Engineer: The target is an isochorismatase family protein from Pseudomonadota.

Target sequence: MSAVPSPKRALLVIDMQVGLFHGPDRPHDGERVLANINRLIRRAHEAGAPVFAVRHTGPAGSPIAPDAPLAALLPELAIDTAHDIVFDKTRSSC

Starting minibinder: PEWRRLPREIRLPGVIRPSRATAHYPADRSAPPRELAVEDVDGVYIIRLPEDAAMPNVVLADL

Structure prediction before any mutation:
């Protein structure tokens, strides 16, 4: 039921991060979930729709601080860093 | 658990001003999409995620 999109639509992919996807809160059937999300990303790219990756991050020094390895987006996520936008749900301390 | 401390809001970058946002749950095919509250707080658009549900991995935003 994909209608012609006069209004633009954006795809946001949420919390697809190493520490969240492989940790104790790992989603059921994570490999298939990742494949489905990557398919959506590729379709959004083909349609010219904006794609955003939203991260959950913690404060500096925490296990999921913005530069911590566990906060990184999954390396298999099909985000195009030259075109797509990555931003964090939580702010660093201001 | 750390997921209980996850923020339930998404503060959008200033170029995104959606009229509507819908959460999808690809990890649970039986979970229907849910419409999300979208608020304009002093020019910052915020999408509110449901407190009584798992964190969605997909949000579709109508710009």
């Amino acid at each position: 039921m994909s209608a012609v999109p006069s209004p633009k639509r954006a795809l946001l992919v949420i919390d697809m991060q190493v520490g969240l996807f492989h940790g104790p809160d790992r989603p059921h059937d994570g490999e298939r979930v990742l494949a489905n999300i990557n398919r959506l990303i590729r379709r959004a790219h083909e349609a010219g729709a904006p794609v955003f990756a939203v991260r959950h991050t913690g404060p500096a020094g925490s296990p999921i601080a913005p530069d911590a390895p566990l906060a990184a987006l999954l390396p298999e996520l099909a985000i195009d860093t030259a075109h797509d936008i990555v931003f964090d749900k939580t702010r660093s301390s201001c | 658990p750390e997921w209980r401390r996850l923020p339930r809001e998404i503060r959008l970058p200033g170029v995104i001003r959606p009229s509507r946002a819908t959460a999808h749950y690809p990890a649970d095919r039986s979970a229907p999409p849910r419409e999300l509250a979208v608020e304009d707080v002093d020019g910052v658009y915020i999408i509110r995620l449901p407190e009584d549900a798992a964190m969605p991995n997909v949000v579709l935003a109508d710009l």

Analyst: Every structure and binding outcome here is a computed prediction, not a measurement.

Engineer: The first design is L6F/L63V. Binder Leu6 grazes target His56, while binder Leu63 lies against target Lys8 and Ala10. Is this predicted to be a stronger or weaker candidate?

Analyst: Neither; it seems equivalent to the start, which remains the reference, our best design so far. Phe6 reaches target Asp15, Leu20 and His56, while Val63 loses Ala10 but keeps the backbone hydrogen bond to Lys8. The effects may be small or may cancel.

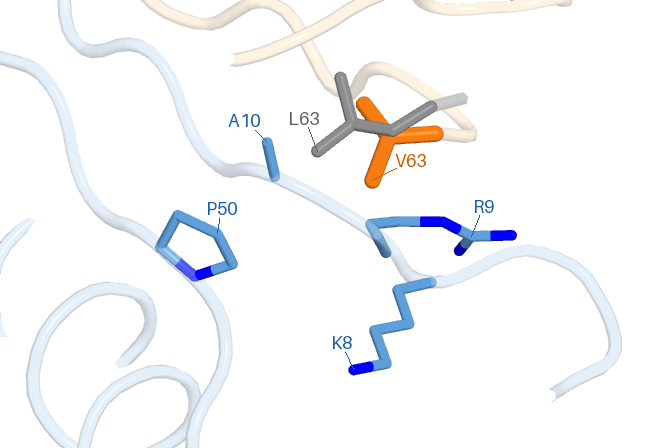
L63V is shown near target Lys8, Arg9, Ala10 and Pro50, with the old side chain gray, the new one orange and target residues blue. Here and below, any dashes link polar atoms that lie close in one sampled model; the discussion ignores those that don't recur across predictions.

Engineer: In which direction does L6R/I16L push predicted binding? Binder Leu6 again just brushes target His56, and binder Ile16 rests on target Phe52.

Analyst: Upward, so this becomes the reference. Arg6 forms a salt bridge with target Asp15 and touches Leu20, while Leu16 keeps target Phe52 and adds Leu12. Both charge pairing and fuller hydrophobic contact could help, but this design cannot separate them.

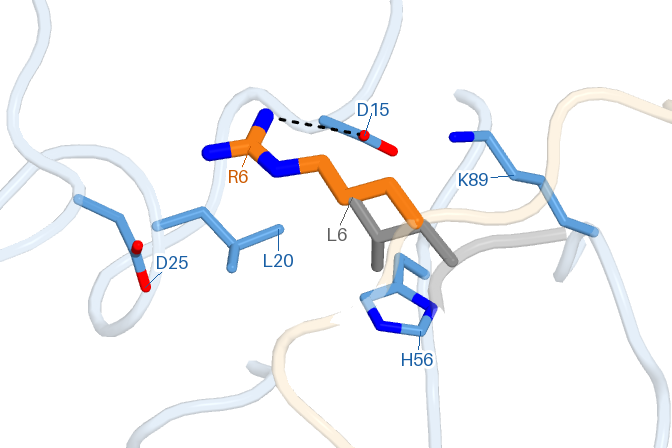
L6R is shown with target Asp15, Leu20, Asp25, His56 and Lys89.

Engineer: Is L12K/L60R predicted to bind more strongly? Binder Leu12 lightly touches target Leu12 and Phe87, and binder Leu60 sits against target Arg9 and Leu11.

Analyst: No, it appears to bind far more weakly. Lys12 meets target Phe52 and Phe87, and Arg60 keeps its predecessor's partners. Both put positive charge beside hydrophobic groups, and Arg60 also neighbors target Arg9, so either could be responsible.

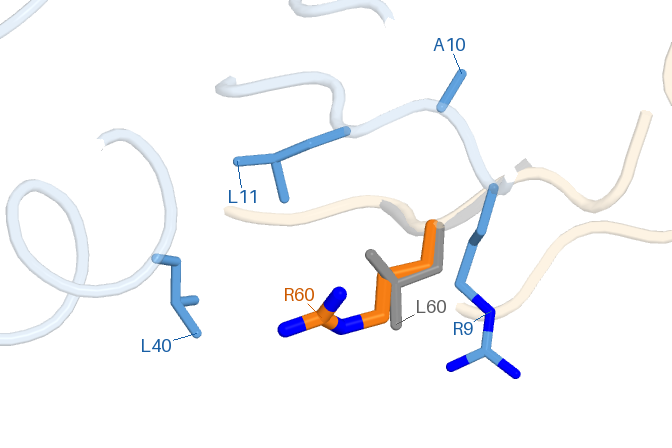
L60R is shown with target Arg9, Ala10, Leu11 and Leu40.

Engineer: Which way does predicted affinity move with A61W? Binder Ala61 makes a backbone hydrogen bond with target Ala10.

Analyst: Sharply downward. Trp61 keeps that bond and contacts target Ala10, Leu12 and Phe52, but binder Leu16 loses target Leu12, and binder Val59 loses target Ile14. Tryptophan's large double ring may disturb neighbors that already fit.

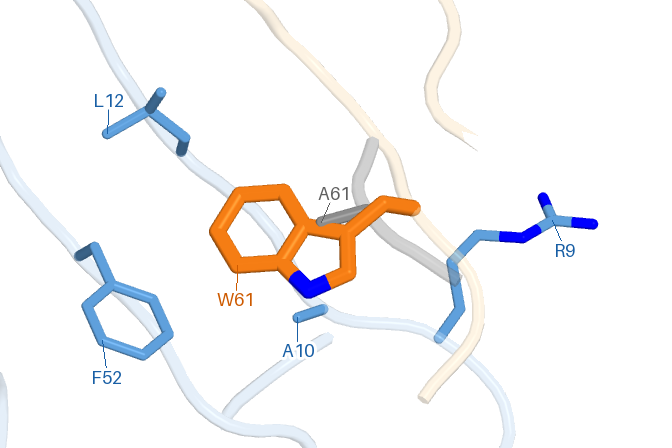
A61W is shown with target Arg9, Ala10, Leu12 and Phe52.

Engineer: Is N57E harmful or helpful in the model? Binder Asn57 hydrogen-bonds to the backbone of target Ile14 through both backbone and side chain, and touches Met16 and Ile37.

Analyst: Helpful, apparently, and it joins the reference. Glu57 keeps the backbone pairing and Ile37 but loses the side-chain bond and Met16, so local contacts don't explain the gain. Elsewhere, binder Arg4 gains a hydrogen bond to the backbone of target Gly19 and a contact with Asp25, which may contribute.

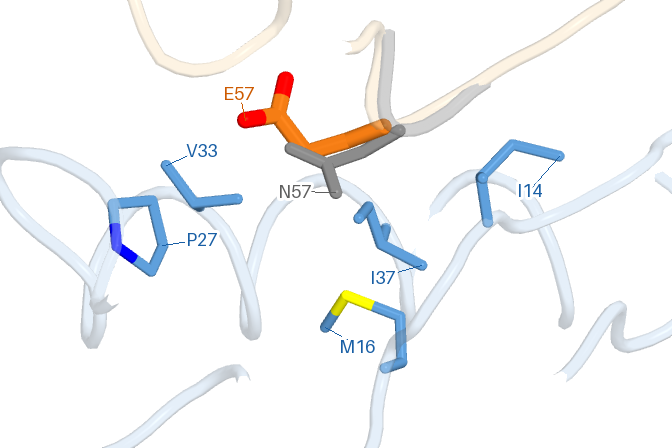
N57E is shown with target Ile14, Met16, Pro27, Val33 and Ile37.

Engineer: Would R6L be a stronger or weaker candidate? Binder Arg6 currently has its salt bridge to target Asp15 and a hydrogen bond to the backbone of Asp25.

Analyst: Weaker, the prediction suggests. Leu6 contacts only target His56, and binder Arg4 loses its recent gains. This change isolates position 6 and supports arginine there, probably because leucine cannot pair with the target's Asp15.

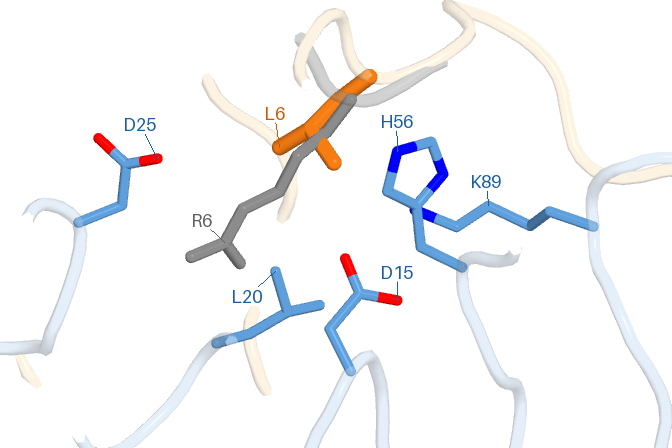
R6L is shown with target Asp15, Leu20, Asp25, His56 and Lys89.

Engineer: Binder Leu63 bonds to target Lys8 through its backbone and touches Lys8, Ala10 and Pro50. In which direction does L63W push predicted binding?

Analyst: Nowhere; it stays put, as does the reference. Trp63 retains those contacts and adds target Arg9. The end of the chain probably has room for bulk without much to gain from it.

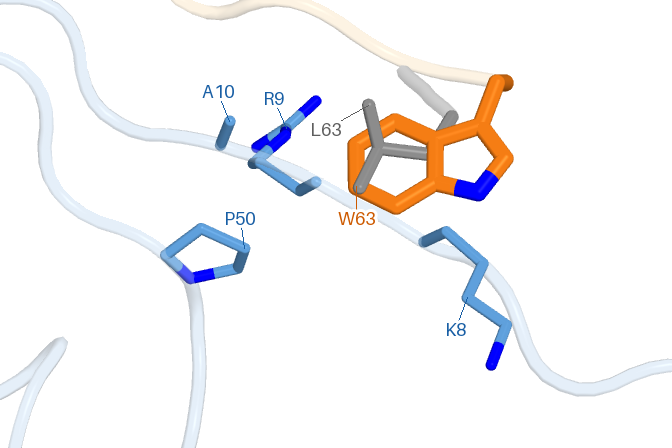
L63W is shown with target Lys8, Arg9, Ala10 and Pro50.

Engineer: Is E9Y predicted to bind more strongly? Binder Glu9 has only a glancing contact with target Lys89.

Analyst: No, it appears comparable, so we keep Glu9. Tyr9 settles against target Thr90, while binder Pro7 loses its backbone bond to target Lys89. The glutamate's charge seems dispensable, and the ring brings no net benefit.

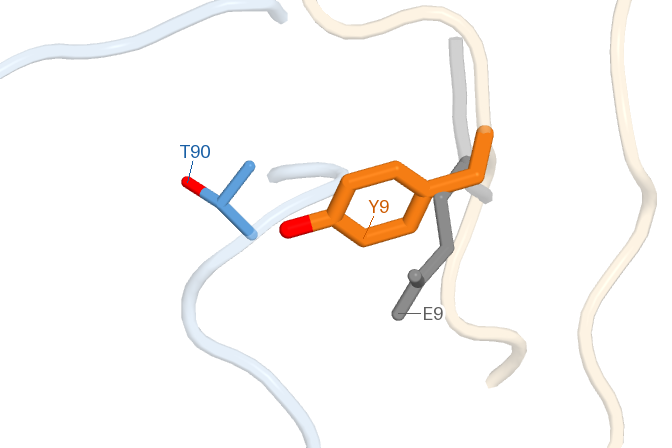
E9Y is shown with target Thr90.

Engineer: Which way does predicted affinity move with A27G/A61R? Binder Ala27 skims target Pro27, His28 and Val33, and binder Ala61 pairs with the backbone of target Ala10.

Analyst: Steeply downward. Gly27 gains a backbone hydrogen bond to target Arg32, but Arg61 loses the Ala10 pairing and sits near target Arg9. Repulsion may disrupt the strand pairing, though glycine could also loosen the binder's loop.

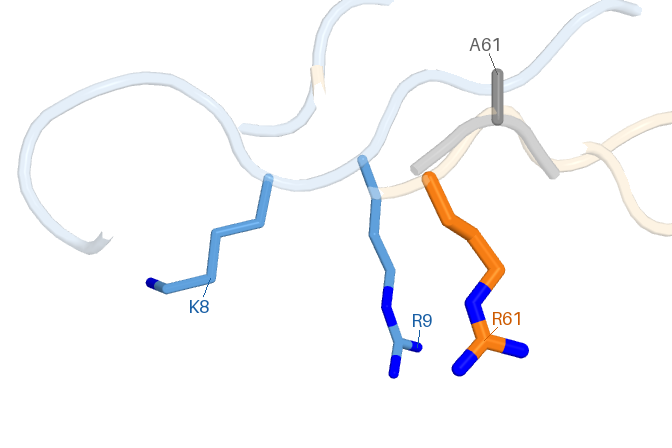
A61R is shown with target Lys8 and Arg9, with the old binder laid onto the new pose.

Engineer: Is R5Q/L63M predicted to be harmful or helpful? Binder Arg5 makes a backbone hydrogen bond to target His56, and binder Leu63 contacts target Lys8, Ala10 and Pro50.

Analyst: Neither, apparently, and the reference stands. Gln5 and Met63 keep the backbone bonds to target His56 and Lys8, although Met63 loses the leucine's other contacts. Both positions seem to work mainly through their backbones.

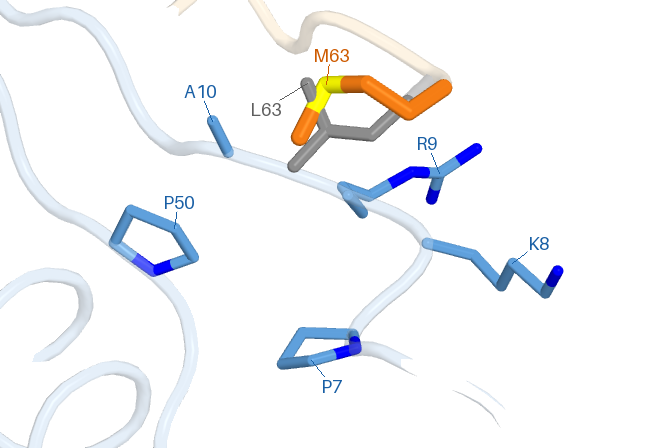
L63M is shown with target Pro7, Lys8, Arg9, Ala10 and Pro50.

Engineer: Would A27M make a stronger or weaker candidate? Binder Ala27 is only just in reach of target Pro27, His28 and Val33.

Analyst: Weaker, by the prediction. Met27 makes fuller contact with target Pro27 and Val33, but binder Arg4 and Arg6 lose contacts with target Asp25, and binder Leu60 loses target Arg9. The longer side chain may shift the binder, though the cause is uncertain.

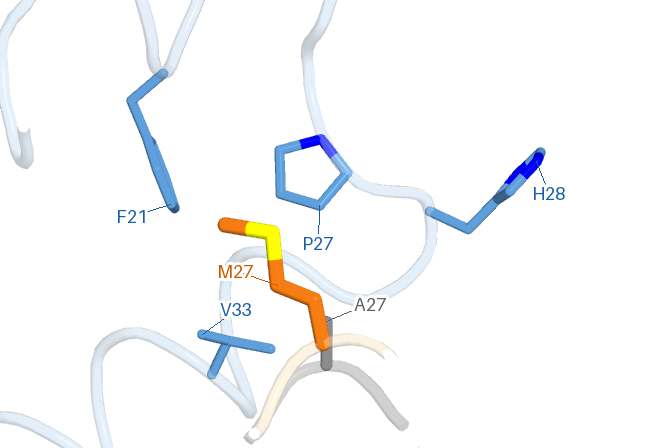
A27M is shown with target Phe21, Pro27, His28 and Val33.

Engineer: In which direction does R11Q/V15W push predicted binding? Binder Arg11 hydrogen-bonds to target Ser92, and binder Val15 leans on target Phe52.

Analyst: Downward. Gln11 trades Ser92 for a backbone bond with target Lys89, and Trp15 touches target Phe52 and Ile85. Meanwhile, binder Leu16 loses target Leu12. Crowding around target Phe52 is plausible, but losing the arginine could matter too.

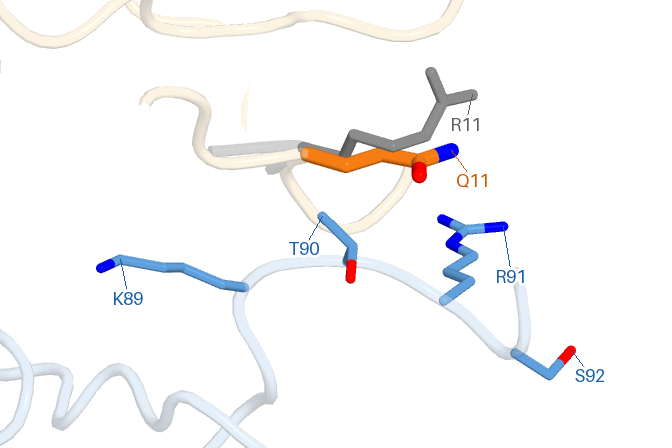
R11Q is shown with target Lys89, Thr90, Arg91 and Ser92.

Engineer: Is E9Y/M55E predicted to bind more strongly? Binder Glu9 grazes target Lys89, and binder Met55 rests against target Ile14.

Analyst: No, it appears comparable, and neither change is kept. Tyr9 again meets target Thr90, while Glu55 has no persistent target contact. Since E9Y alone is also neutral, the methionine's contact probably contributes little.

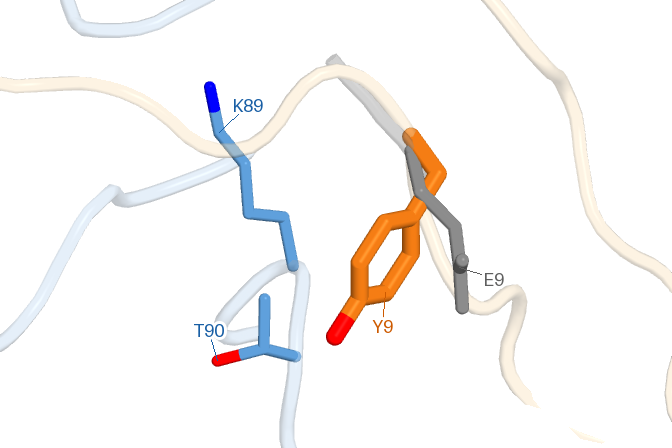
E9Y is shown with target Lys89 and Thr90.

Engineer: Which way does predicted affinity move with L60F/A61F? Binder Leu60 touches target Arg9 and Leu11, and binder Ala61 has its backbone bond to target Ala10.

Analyst: Nowhere; it holds about level, so the reference stays. Phe60 contacts target Leu11 and Leu40, and Phe61 keeps the backbone bond while touching target Ala10 and Leu12. Position 61 can therefore take a ring, at least alongside Phe60. Phenylalanine may fit where the larger tryptophan does not.

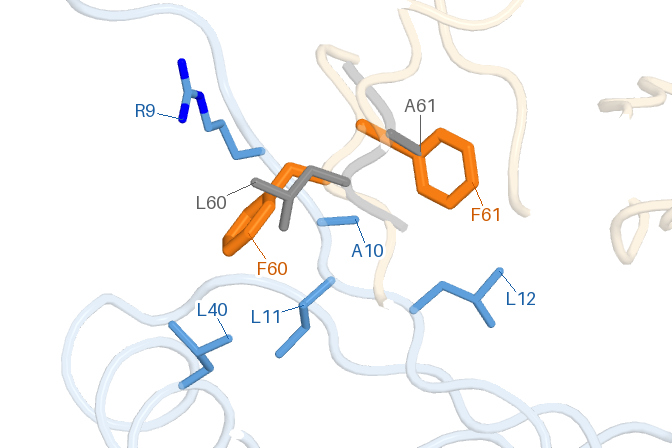
L60F/A61F is shown with target Arg9, Ala10, Leu11, Leu12 and Leu40.

Engineer: Is P1S/P7A harmful or helpful in the model? Binder Pro1 has no lasting target contact. Binder Pro7 touches target His56 and Lys89, with a backbone bond to the latter.

Analyst: Helpful, apparently, making this the reference. Ser1 remains free, while Ala7 forms backbone hydrogen bonds to target His56 and Lys89 and contacts Lys89, Thr90 and Arg91. Binder Glu2 and Arg5 also reach target Arg91. Replacing proline frees a backbone NH and relaxes the loop, which could explain the gain, though neither change is tested alone.

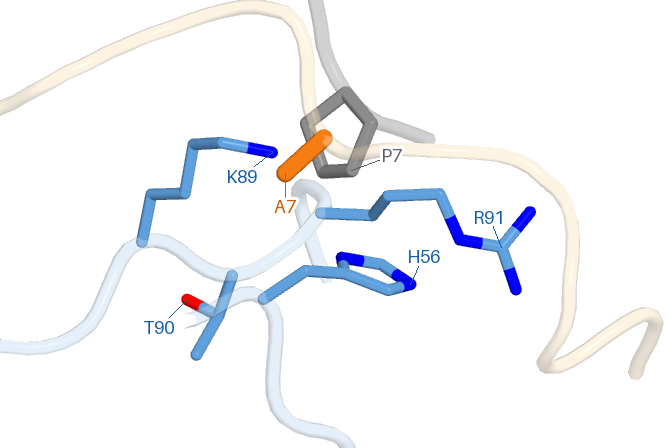
P7A is shown with target His56, Lys89, Thr90 and Arg91.

Engineer: Would L60W be a stronger or weaker candidate? Binder Leu60 now contacts target Ala3, Arg9 and Leu11.

Analyst: Neither; it is predicted to be about equivalent, so leucine stays. Trp60 keeps target Arg9 and Leu11 and exchanges Ala3 for Ala10. This site seems to accept larger hydrophobic side chains without rewarding them.

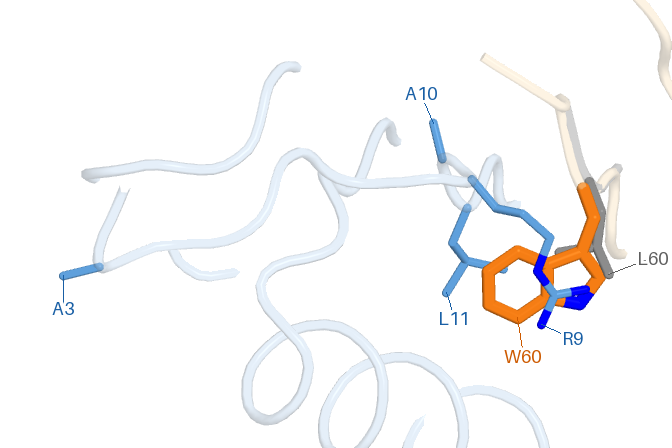
L60W is shown with target Ala3, Arg9, Ala10 and Leu11.

Engineer: Which design comes out best overall?

Analyst: The one carrying P1S/L6R/P7A/I16L/N57E. It is predicted to bind far better than the start, with a confidently modelled interface.

Final sequence: SEWRRRAREIRLPGVLRPSRATAHYPADRSAPPRELAVEDVDGVYIIRLPEDAAMPEVVLADL

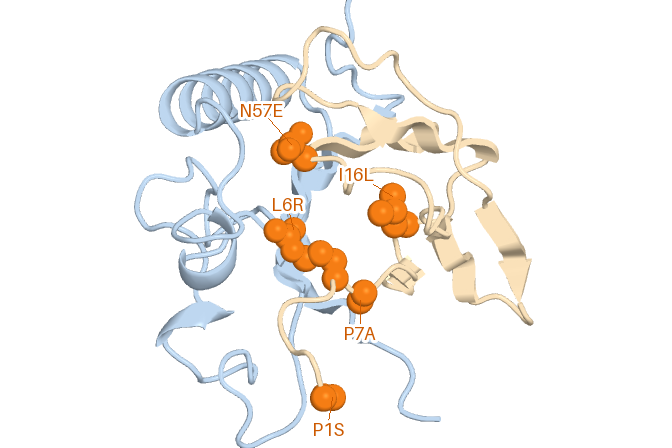
The final complex shows the target in pale blue, the binder in pale orange and the side chains that differ from the start as orange spheres.

Engineer: What does this target want from a binder?

Analyst: The predictions favor backbone pairing from binder Glu57, Val59, Ala61 and Leu63 to target Ile14, Leu12, Ala10 and Lys8, with a salt bridge from binder Asp62 to target Arg9. Along that stretch, they favor glutamate over asparagine at 57 and a hydrophobic residue at 60. Alanine suffices at 61, and 63 accepts varied hydrophobic side chains.

In the binder's N-terminal loop, they favor Arg6 facing target Asp15, supported by Arg4 pairing with target Asp25. Alanine at 7, introduced with Ser1, offers backbone bonds to target His56 and Lys89. Binder Ile10, Leu12, Pro13, Val15 and Leu16 cover the target's hydrophobic patch around Phe52 and Phe87 with modestly sized nonpolar side chains.

The predictions argue against tryptophan at binder position 61 and methionine at 27. Less certainly, because those changes come in pairs, they discourage positive charge at 12, 60 or 61, glycine at 27, glutamine at 11 and tryptophan at 15. They favor preserving the backbone bonds and the existing hydrophobic fit over adding bulk.